Designing a nanobody against a DUF5678 domain-containing protein

The target is a DUF5678 domain-containing protein from Thermoprotei: MNKKIVAIKNVDEKLYRKFKALAALKGLSLGEAFNQALSLWINMSERVKVIEYLAVEEEAEANRRVYRELEDSLLKNYKDKYIAIAKGKFLGVFESRDEALDAVKRLKPRHAIITKVEPKKPRVIELGMSLFEVVR

The starting nanobody binder, numbered sequentially along its chain: QVQLQESGGGLVQAGGSLRLSCAASGSISDFVQIGWYRQAPGKLRELVAAITLEGAANYADSVKGRFTISRDNAKNTVYLQMNSLKAEDTAVYYCNAKRLTGKTLYDYWGQGTQVTVSS

Backbone model:
């Protein structure tokens, strides 16, 4: 395990005094206590990011399922109109992308689908392009 | 079976106001979107205004700022307030409701109510 000397600016003095006192009560050196604090902070930060990512992806998959289920019905009667799907719900049919976006914004979702209803086209897959970057 | 009943149409002077009502035979909460379309003689039916279950409203450009759509879930009714009416607003106005059943989006239509704007 590699160990380093580091210098950190702008440490809150009251907080640092509490930190030193607690380290002493636990029988830890300052280095040991600092490593424990870093580990905890990193672990909690990584768990928060994973939880947020999974929540976005769960919401996105719910929206994609709604889109897949409705696509054929939409193509029959709503070609060239816009639709919006958010929070796993079909929101409606709209005359413009901006109107669909307004409906989505009202819900403040983590993910939404806003798209024009049109037949699927054959696609050539290109390096550096992602299909998912087109669908929000 | 879904039934939509429009009311509130009639003859009005240019610059005047009318309020259309669309009452549904079931709960309007069963529809993802309810709105108004209109058709003038010799023209295609066009969207006027629609409101989603969540309350988001959208309008045709020709009526923005003059027409307001609203819903009253307790009365099972959707309203179209039409202000500053113009001769070009003359048309039959149809209530439309969209319901999602399974994998299919269904449209239901009322019989229409005539709005005539005189100069």
């Amino acid at each position: 395990m590699n160990k380093k000397i580091v210098a950190i600016k702008n440490v809150d003095e009251k907080l640092y005094r509490k930190f030193k006192a607690l380290a002493a009560l636990k029988g830890l050196s300052l280095g040991e206590a600092f490593n424990q604090a870093l580990s905890l902070w990193i672990n909690m930060s990584e768990r928060v990011k994973v939880i947020e990512y999974l929540a976005v992806e769960e919401e996105a998959e719910a929206n994609r399922r709604v889109y897949r289920e409705l696509e054929d019905s939409l193509l029959k009667n709503y070609k060239d109109k816009y639709i919006a799907i958010a929070k796993g719900k079909f929101l409606g049919v709209f005359e413009s992308r901006d109107e669909a976006l307004d409906a989505v914004k009202r819900l403040k979702p983590r993910h939404a689908i806003i798209t024009k209803v049109e037949p699927k086209k054959p696609r050539v897959i290109e390096l550096g392009m992602s299909l998912f970057e087109v669908v929000r | 079976q879904v039934q939509l009943q429009e009311s509130g149409g009639g003859l009005v002077q240019a610059g005047g106001s009318l309020r259309l009502s669309c009452a549904a035979s079931g709960s309007i909460s069963d529809f993802v979107q309810i709105g108004w379309y209109r058709q003038a003689p010799g023209k295609l039916r066009e969207l006027v205004a629609a409101i989603t279950l969540e309350g988001a409203a959208n309008y045709a450009d020709s009526v923005k700022g003059r027409f307001t759509i609203s819903r009253d879930n307790a009365k099972n009714t959707v309203y179209l307030q039409m202000n500053s009416l113009k001769a070009e607003d003359t048309a039959v106005y149809y209530c439309n409701a969209k319901r999602l059943t399974g994998k299919t989006l269904y449209d239901y239509w009322g019989q229409g109510t005539q709005v005539t704007v005189s100069s």

All structures and binding outcomes here are computed predictions rather than measurements.

Round 1. The binder's Asn58, in CDR2, rests against target Phe94 and Glu99. Does Asn58Thr strengthen, weaken or preserve binding? Result: it strengthens predicted binding, and the variant becomes the working design. Thr58 keeps both contacts and adds hydrogen bonds to target Glu99 and the Glu95 backbone, suggesting that a short hydroxyl side chain suits this spot.

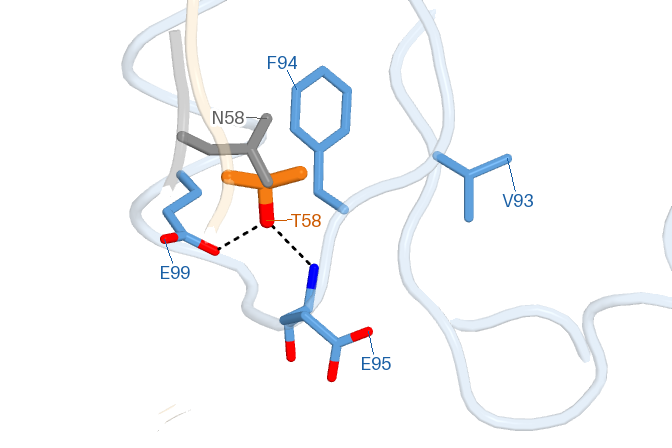
Asn58Thr, with the old side chain gray, the new one orange, and target Val93, Phe94, Glu95 and Glu99 blue. These views use one predicted model apiece and draw its polar contacts as dashes; some don't hold up in repeat predictions, and the text doesn't count them.

Round 2. In CDR3, Lys98 lies against target Tyr78 and Val93, and Leu105 against target Phe90. Is the Lys98Asp, Leu105Pro variant predicted to bind more strongly? Result: no, far more weakly. No reliable bound arrangement emerges. Shortening the lysine, reversing its charge or constraining the loop with proline could each be responsible.

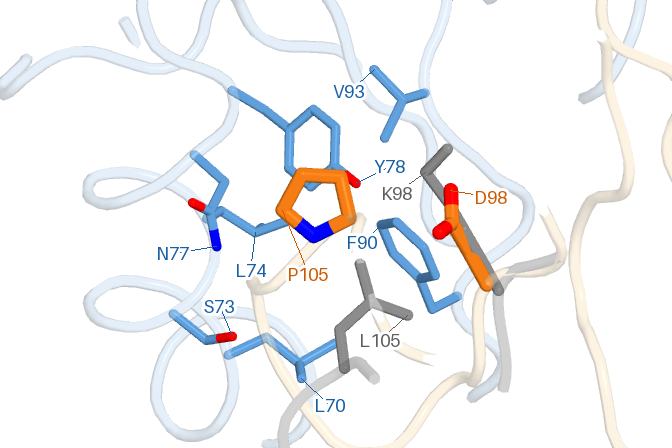
Lys98Asp and Leu105Pro, overlaid on the earlier pose near target Tyr78, Phe90 and Val93.

Round 3. In CDR3, Leu100 touches target Leu70, while Tyr106 has no steady partner. Does Leu100Ile with Tyr106Glu cost us anything? Result: no, predicted binding improves, and both mutations join the working design. Ile100 reaches target Phe90 as well as Leu70, and Glu106 grazes target Tyr78. Isoleucine may fit this hydrophobic patch better, though neither mutation is tested alone.

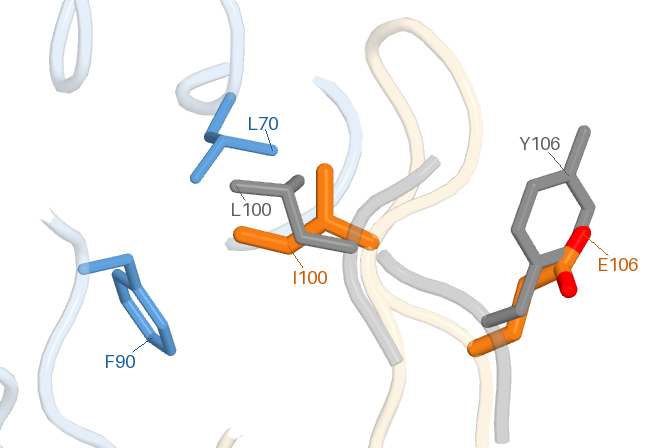
Leu100Ile and Tyr106Glu, with target Leu70 and Phe90.

Round 4. Glu54, in CDR2, makes a salt bridge, a backbone hydrogen bond and a packing contact with target Lys89, Arg106 and Leu107, respectively. Lys98 meets target Tyr78 and Val93. Glu54Asp with Lys98Tyr: keep, cut or indifferent? Result: cut; predicted binding worsens sharply. The binder's placement is uncertain. Aspartate may fall short of the salt bridge, or tyrosine may crowd its neighbours.

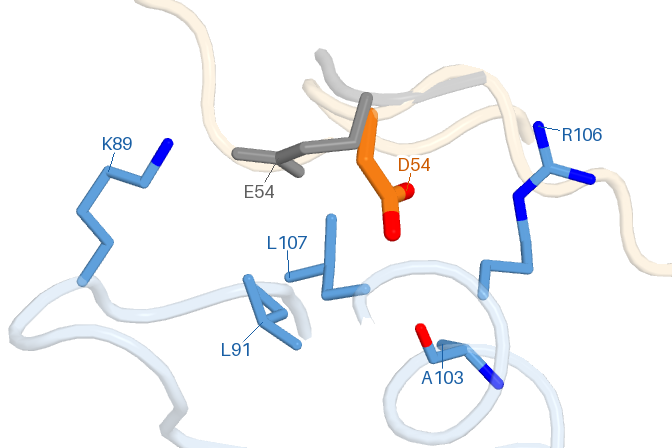
Glu54Asp, overlaid on the earlier pose near target Lys89, Arg106 and Leu107.

Round 5. Thr58 contacts target Phe94 and Glu99; Thr104, in CDR3, brushes target Leu70 and Ser73. Does Thr58Tyr with Thr104His help or harm? Result: it harms predicted binding. Tyr58 keeps both partners and hydrogen-bonds to the target's Val93 backbone, while His104 stays peripheral. These contacts do not explain the decline.

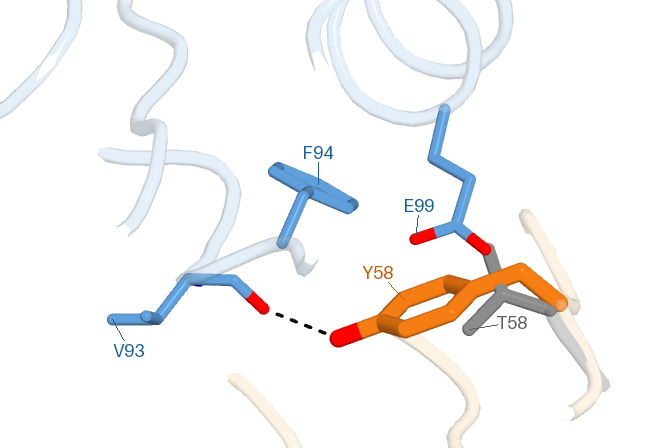
Thr58Tyr, with target Val93, Phe94 and Glu99.

Round 6. Gln33, in CDR1, sits against target Gly92 and hydrogen-bonds to the Val93 backbone. Leu105 contacts target Tyr78 and Phe90, with a backbone hydrogen bond to Ser73. What is the verdict on Gln33Gly with Leu105Pro? Result: unfavorable, with much weaker predicted binding. No dependable complex emerges. Proline is again a suspect, but glycine also removes a hydrogen-bonding side chain.

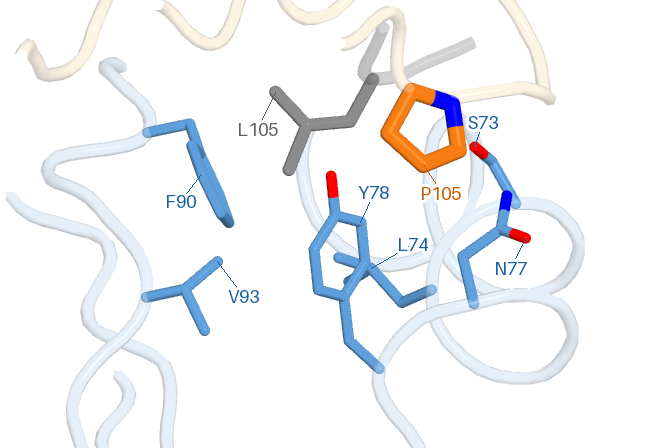
Leu105Pro, overlaid on the earlier pose near target Ser73, Tyr78 and Phe90.

Round 7. Lys98 touches target Tyr78 and Val93, and CDR3's Asp107 packs against and hydrogen-bonds to that tyrosine. Does Lys98Arg with Asp107Ser strengthen, weaken or preserve binding? Result: it weakens it greatly, by this estimate. The binder cannot be placed reliably. Arginine retains the positive charge, so its shape or the loss of aspartate may matter.

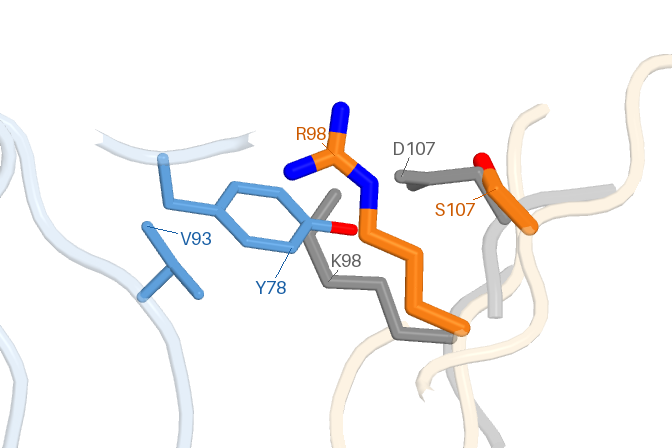
Lys98Arg and Asp107Ser, overlaid on the earlier pose near target Tyr78 and Val93.

Round 8. Val32, in CDR1, touches target Phe90; Leu105 meets target Ser73, Tyr78 and Phe90. Is Val32Ile with Leu105Phe predicted to bind more strongly? Result: no, far more weakly. Ile32 keeps its partner and Phe105 contacts target Leu70, Leu74, Tyr78 and Phe90, but binder Asp107 loses its packing against Tyr78. Extra bulk may disturb the fit despite the broader contact.

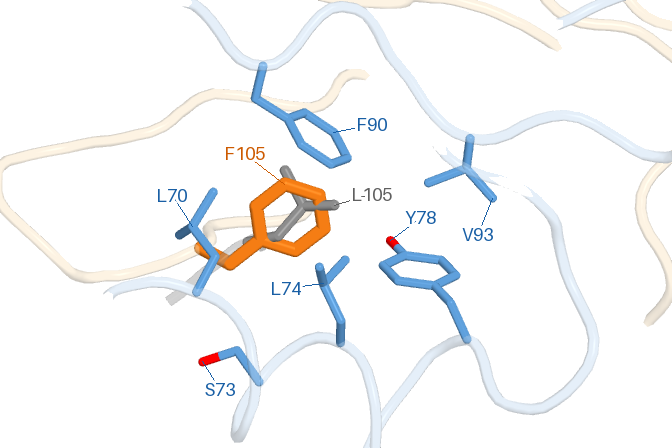
Leu105Phe, with target Leu70, Leu74, Tyr78 and Phe90.

Round 9. Gly55, in CDR2, makes a backbone hydrogen bond to target Arg106; Ile100 lies against target Leu70 and Phe90. Does Gly55Trp with Ile100Trp cost us anything? Result: yes, much predicted binding is lost. The complex is uncertain, perhaps because one or both large rings cannot fit.

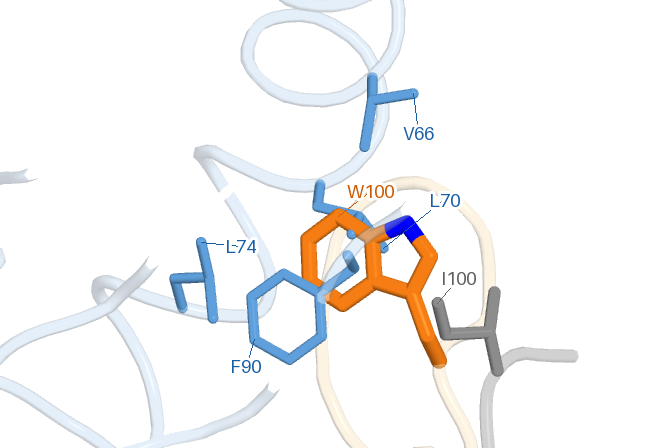
Ile100Trp, overlaid on the earlier pose near target Leu70 and Phe90.

Round 10. Thr52, in CDR2, leans on target Phe94, and Asp107 hydrogen-bonds to target Tyr78. What is your call on Thr52Val with Asp107Gly? Result: cut; predicted binding falls steeply. There is no trustworthy structure to inspect. Valine roughly preserves threonine's shape, so losing aspartate seems the likelier cause.

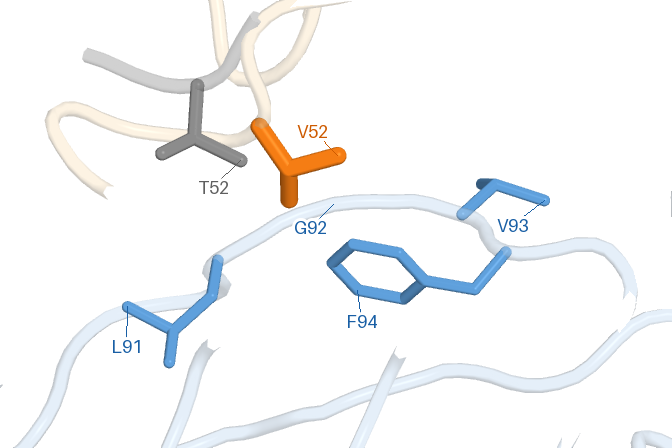
Thr52Val, overlaid on the earlier pose near target Leu91 and Phe94.

Round 11. Gln33 engages target Gly92 and the Val93 backbone, while Ile100 covers target Leu70 and Phe90. Does Gln33Phe with Ile100Tyr help or harm? Result: it severely harms predicted binding. No convincing complex appears. Phenylalanine's side chain cannot replace glutamine's hydrogen bond, and either ring may be too bulky.

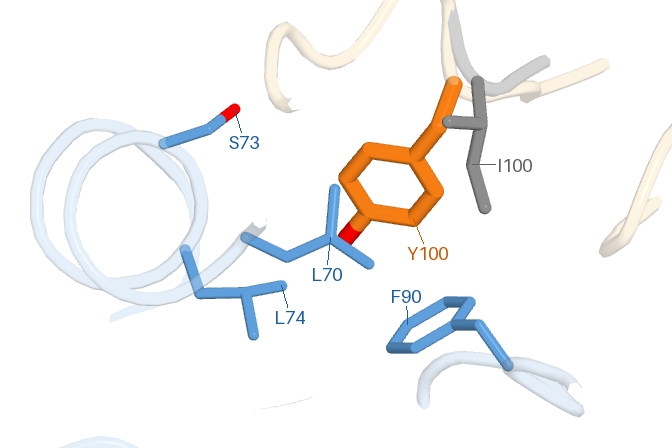
Ile100Tyr, overlaid on the earlier pose near target Leu70 and Phe90.

Round 12. Ile100 contacts target Leu70 and Phe90; Leu105 contacts target Ser73, Tyr78 and Phe90. What is the verdict on Ile100Leu with Leu105Trp? Result: unfavorable, with far weaker predicted binding. The binder's position is unresolved. Earlier designs accommodate Leu100, which points suspicion toward tryptophan.

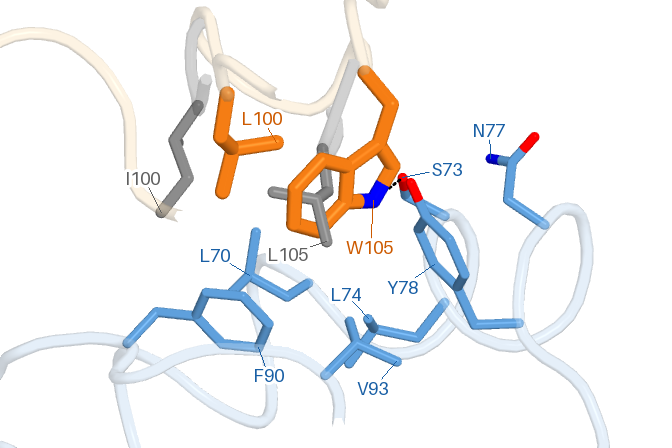
Ile100Leu and Leu105Trp, with target Leu70, Tyr78 and Phe90.

Round 13. Ile100 again starts against target Leu70 and Phe90. Does Ile100Lys alone strengthen, weaken or preserve binding? Result: it preserves it, by this estimate, and the working design keeps isoleucine. Lys100 retains target Leu70 and trades Phe90 for a salt bridge with Glu69. That charge pairing may offset the lost packing, though contacts also shift in CDR2.

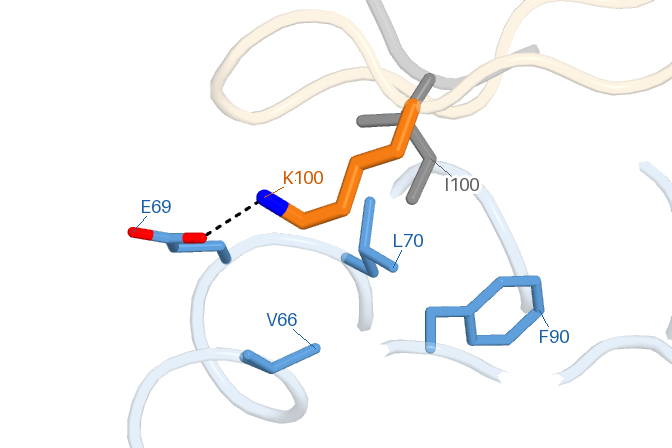
Ile100Lys, with target Glu69, Leu70 and Phe90.

Round 14. Thr52 rests on target Phe94. Is the Thr52Gly variant predicted to bind more strongly? Result: no, more weakly. Gly52 makes no steady target contact, and several other contacts rearrange. This lone mutation suggests that a side chain against the aromatic ring is useful, although glycine may also loosen the loop.

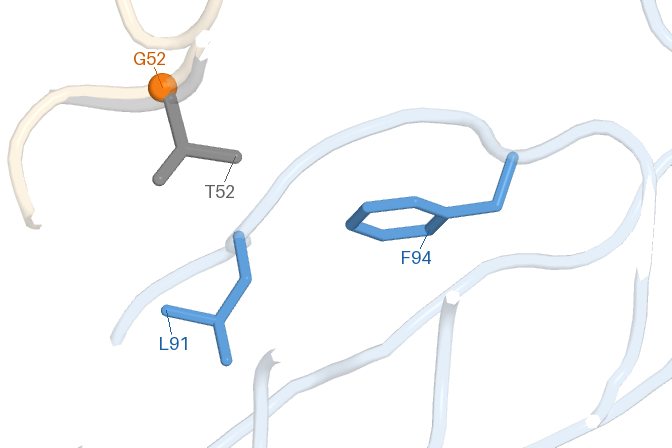
Thr52Gly, with target Leu91 and Phe94.

Round 15. Gln33 meets target Gly92 and the Val93 backbone; Ala56, in CDR2, touches target Ala103. Does Gln33Ser with Ala56Ile cost us anything? Result: yes, the predicted loss is large. The new contacts cannot be assigned. Serine may be too short to reach the target's strand, or isoleucine too large beside its helix.

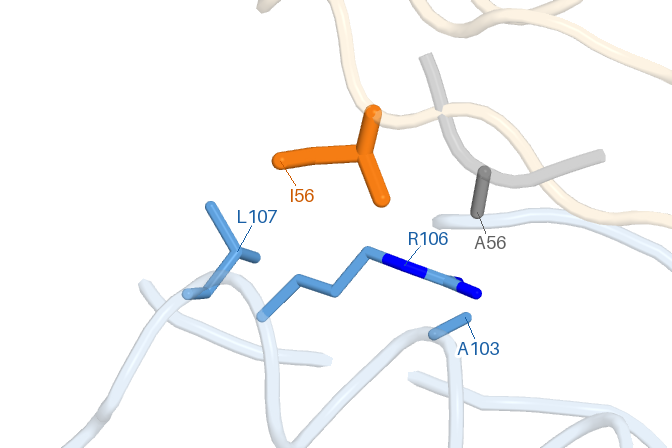
Ala56Ile, with target Ala103, Arg106 and Leu107.

Round 16. Val32 contacts target Phe90, while Tyr59, in CDR2, skims target Glu99. Val32Thr with Tyr59Phe: keep, cut or indifferent? Result: indifferent; predicted binding is flat, and the working design stands. Thr32 keeps the packing and hydrogen-bonds to the target's Phe90 backbone, and Phe59 makes a backbone hydrogen bond to target Glu99. These bonds may merely repay the cost of displacing water.

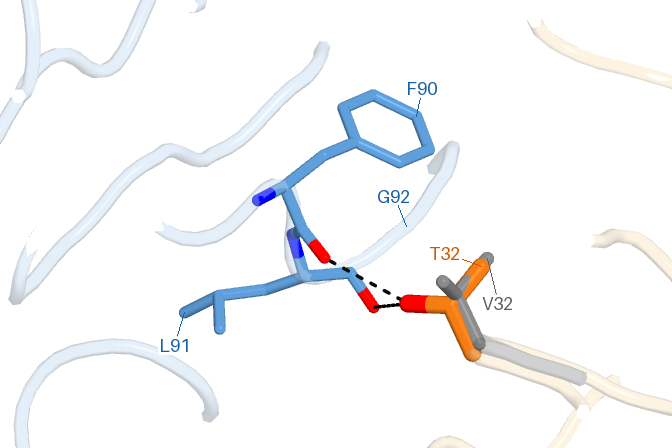
Val32Thr, with target Phe90, Leu91 and Gly92.

Round 17. Ala57, in CDR2, has no steady partner; Asp107 packs against and hydrogen-bonds to target Tyr78. Does Ala57Thr with Asp107Glu help or harm? Result: it helps predicted binding, and both mutations are kept. Glu107 preserves both interactions, and Thr57 lightly touches target Phe94 and Glu99. Elsewhere, Thr58 regains its bond to the target's Glu95 backbone, while Leu105 loses target Ser73 and Tyr78. Glutamate's longer reach may let the binder settle differently, but either mutation could be responsible.

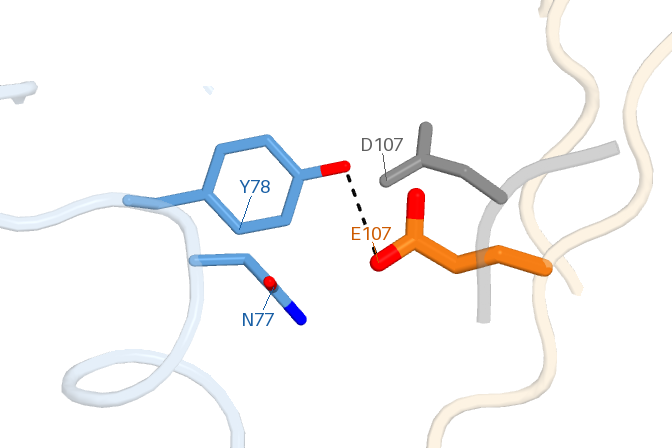
Asp107Glu, with target Asn77 and Tyr78.

The best design combines Ala57Thr, Asn58Thr, Leu100Ile, Tyr106Glu and Asp107Glu. It has a confidently modelled interface and is predicted to bind far better than the starting nanobody.

Final sequence: QVQLQESGGGLVQAGGSLRLSCAASGSISDFVQIGWYRQAPGKLRELVAAITLEGATTYADSVKGRFTISRDNAKNTVYLQMNSLKAEDTAVYYCNAKRITGKTLEEYWGQGTQVTVSS

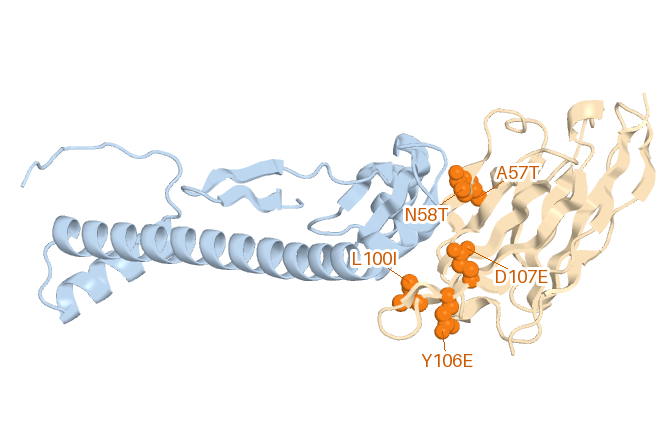
The final complex, with the target pale blue, the binder pale orange and the mutated side chains as orange spheres.

What does this target want from a binder? Along the target's stretch from Phe90 to Phe94, the predictions favor a small branched residue at binder position 32, a glutamine at 33 that reaches the backbone, and threonines at 52 and 58. Binder Thr58 also hydrogen-bonds to target Glu99, and binder Glu54 pairs with target Lys89.

At target Leu70 and Phe90, they favor medium-sized aliphatic side chains, binder Ile100 and Leu105, with lysine tolerated at 100. Around target Tyr78, they favor binder Lys98 and an acidic residue at 107.

They argue against glycine at binder position 52. Aromatic rings at 58, 100 or 105, proline at 105, replacement of Gln33 or Lys98, and loss of the acid at 107 also look worth avoiding, although each of those warnings rests on paired mutations.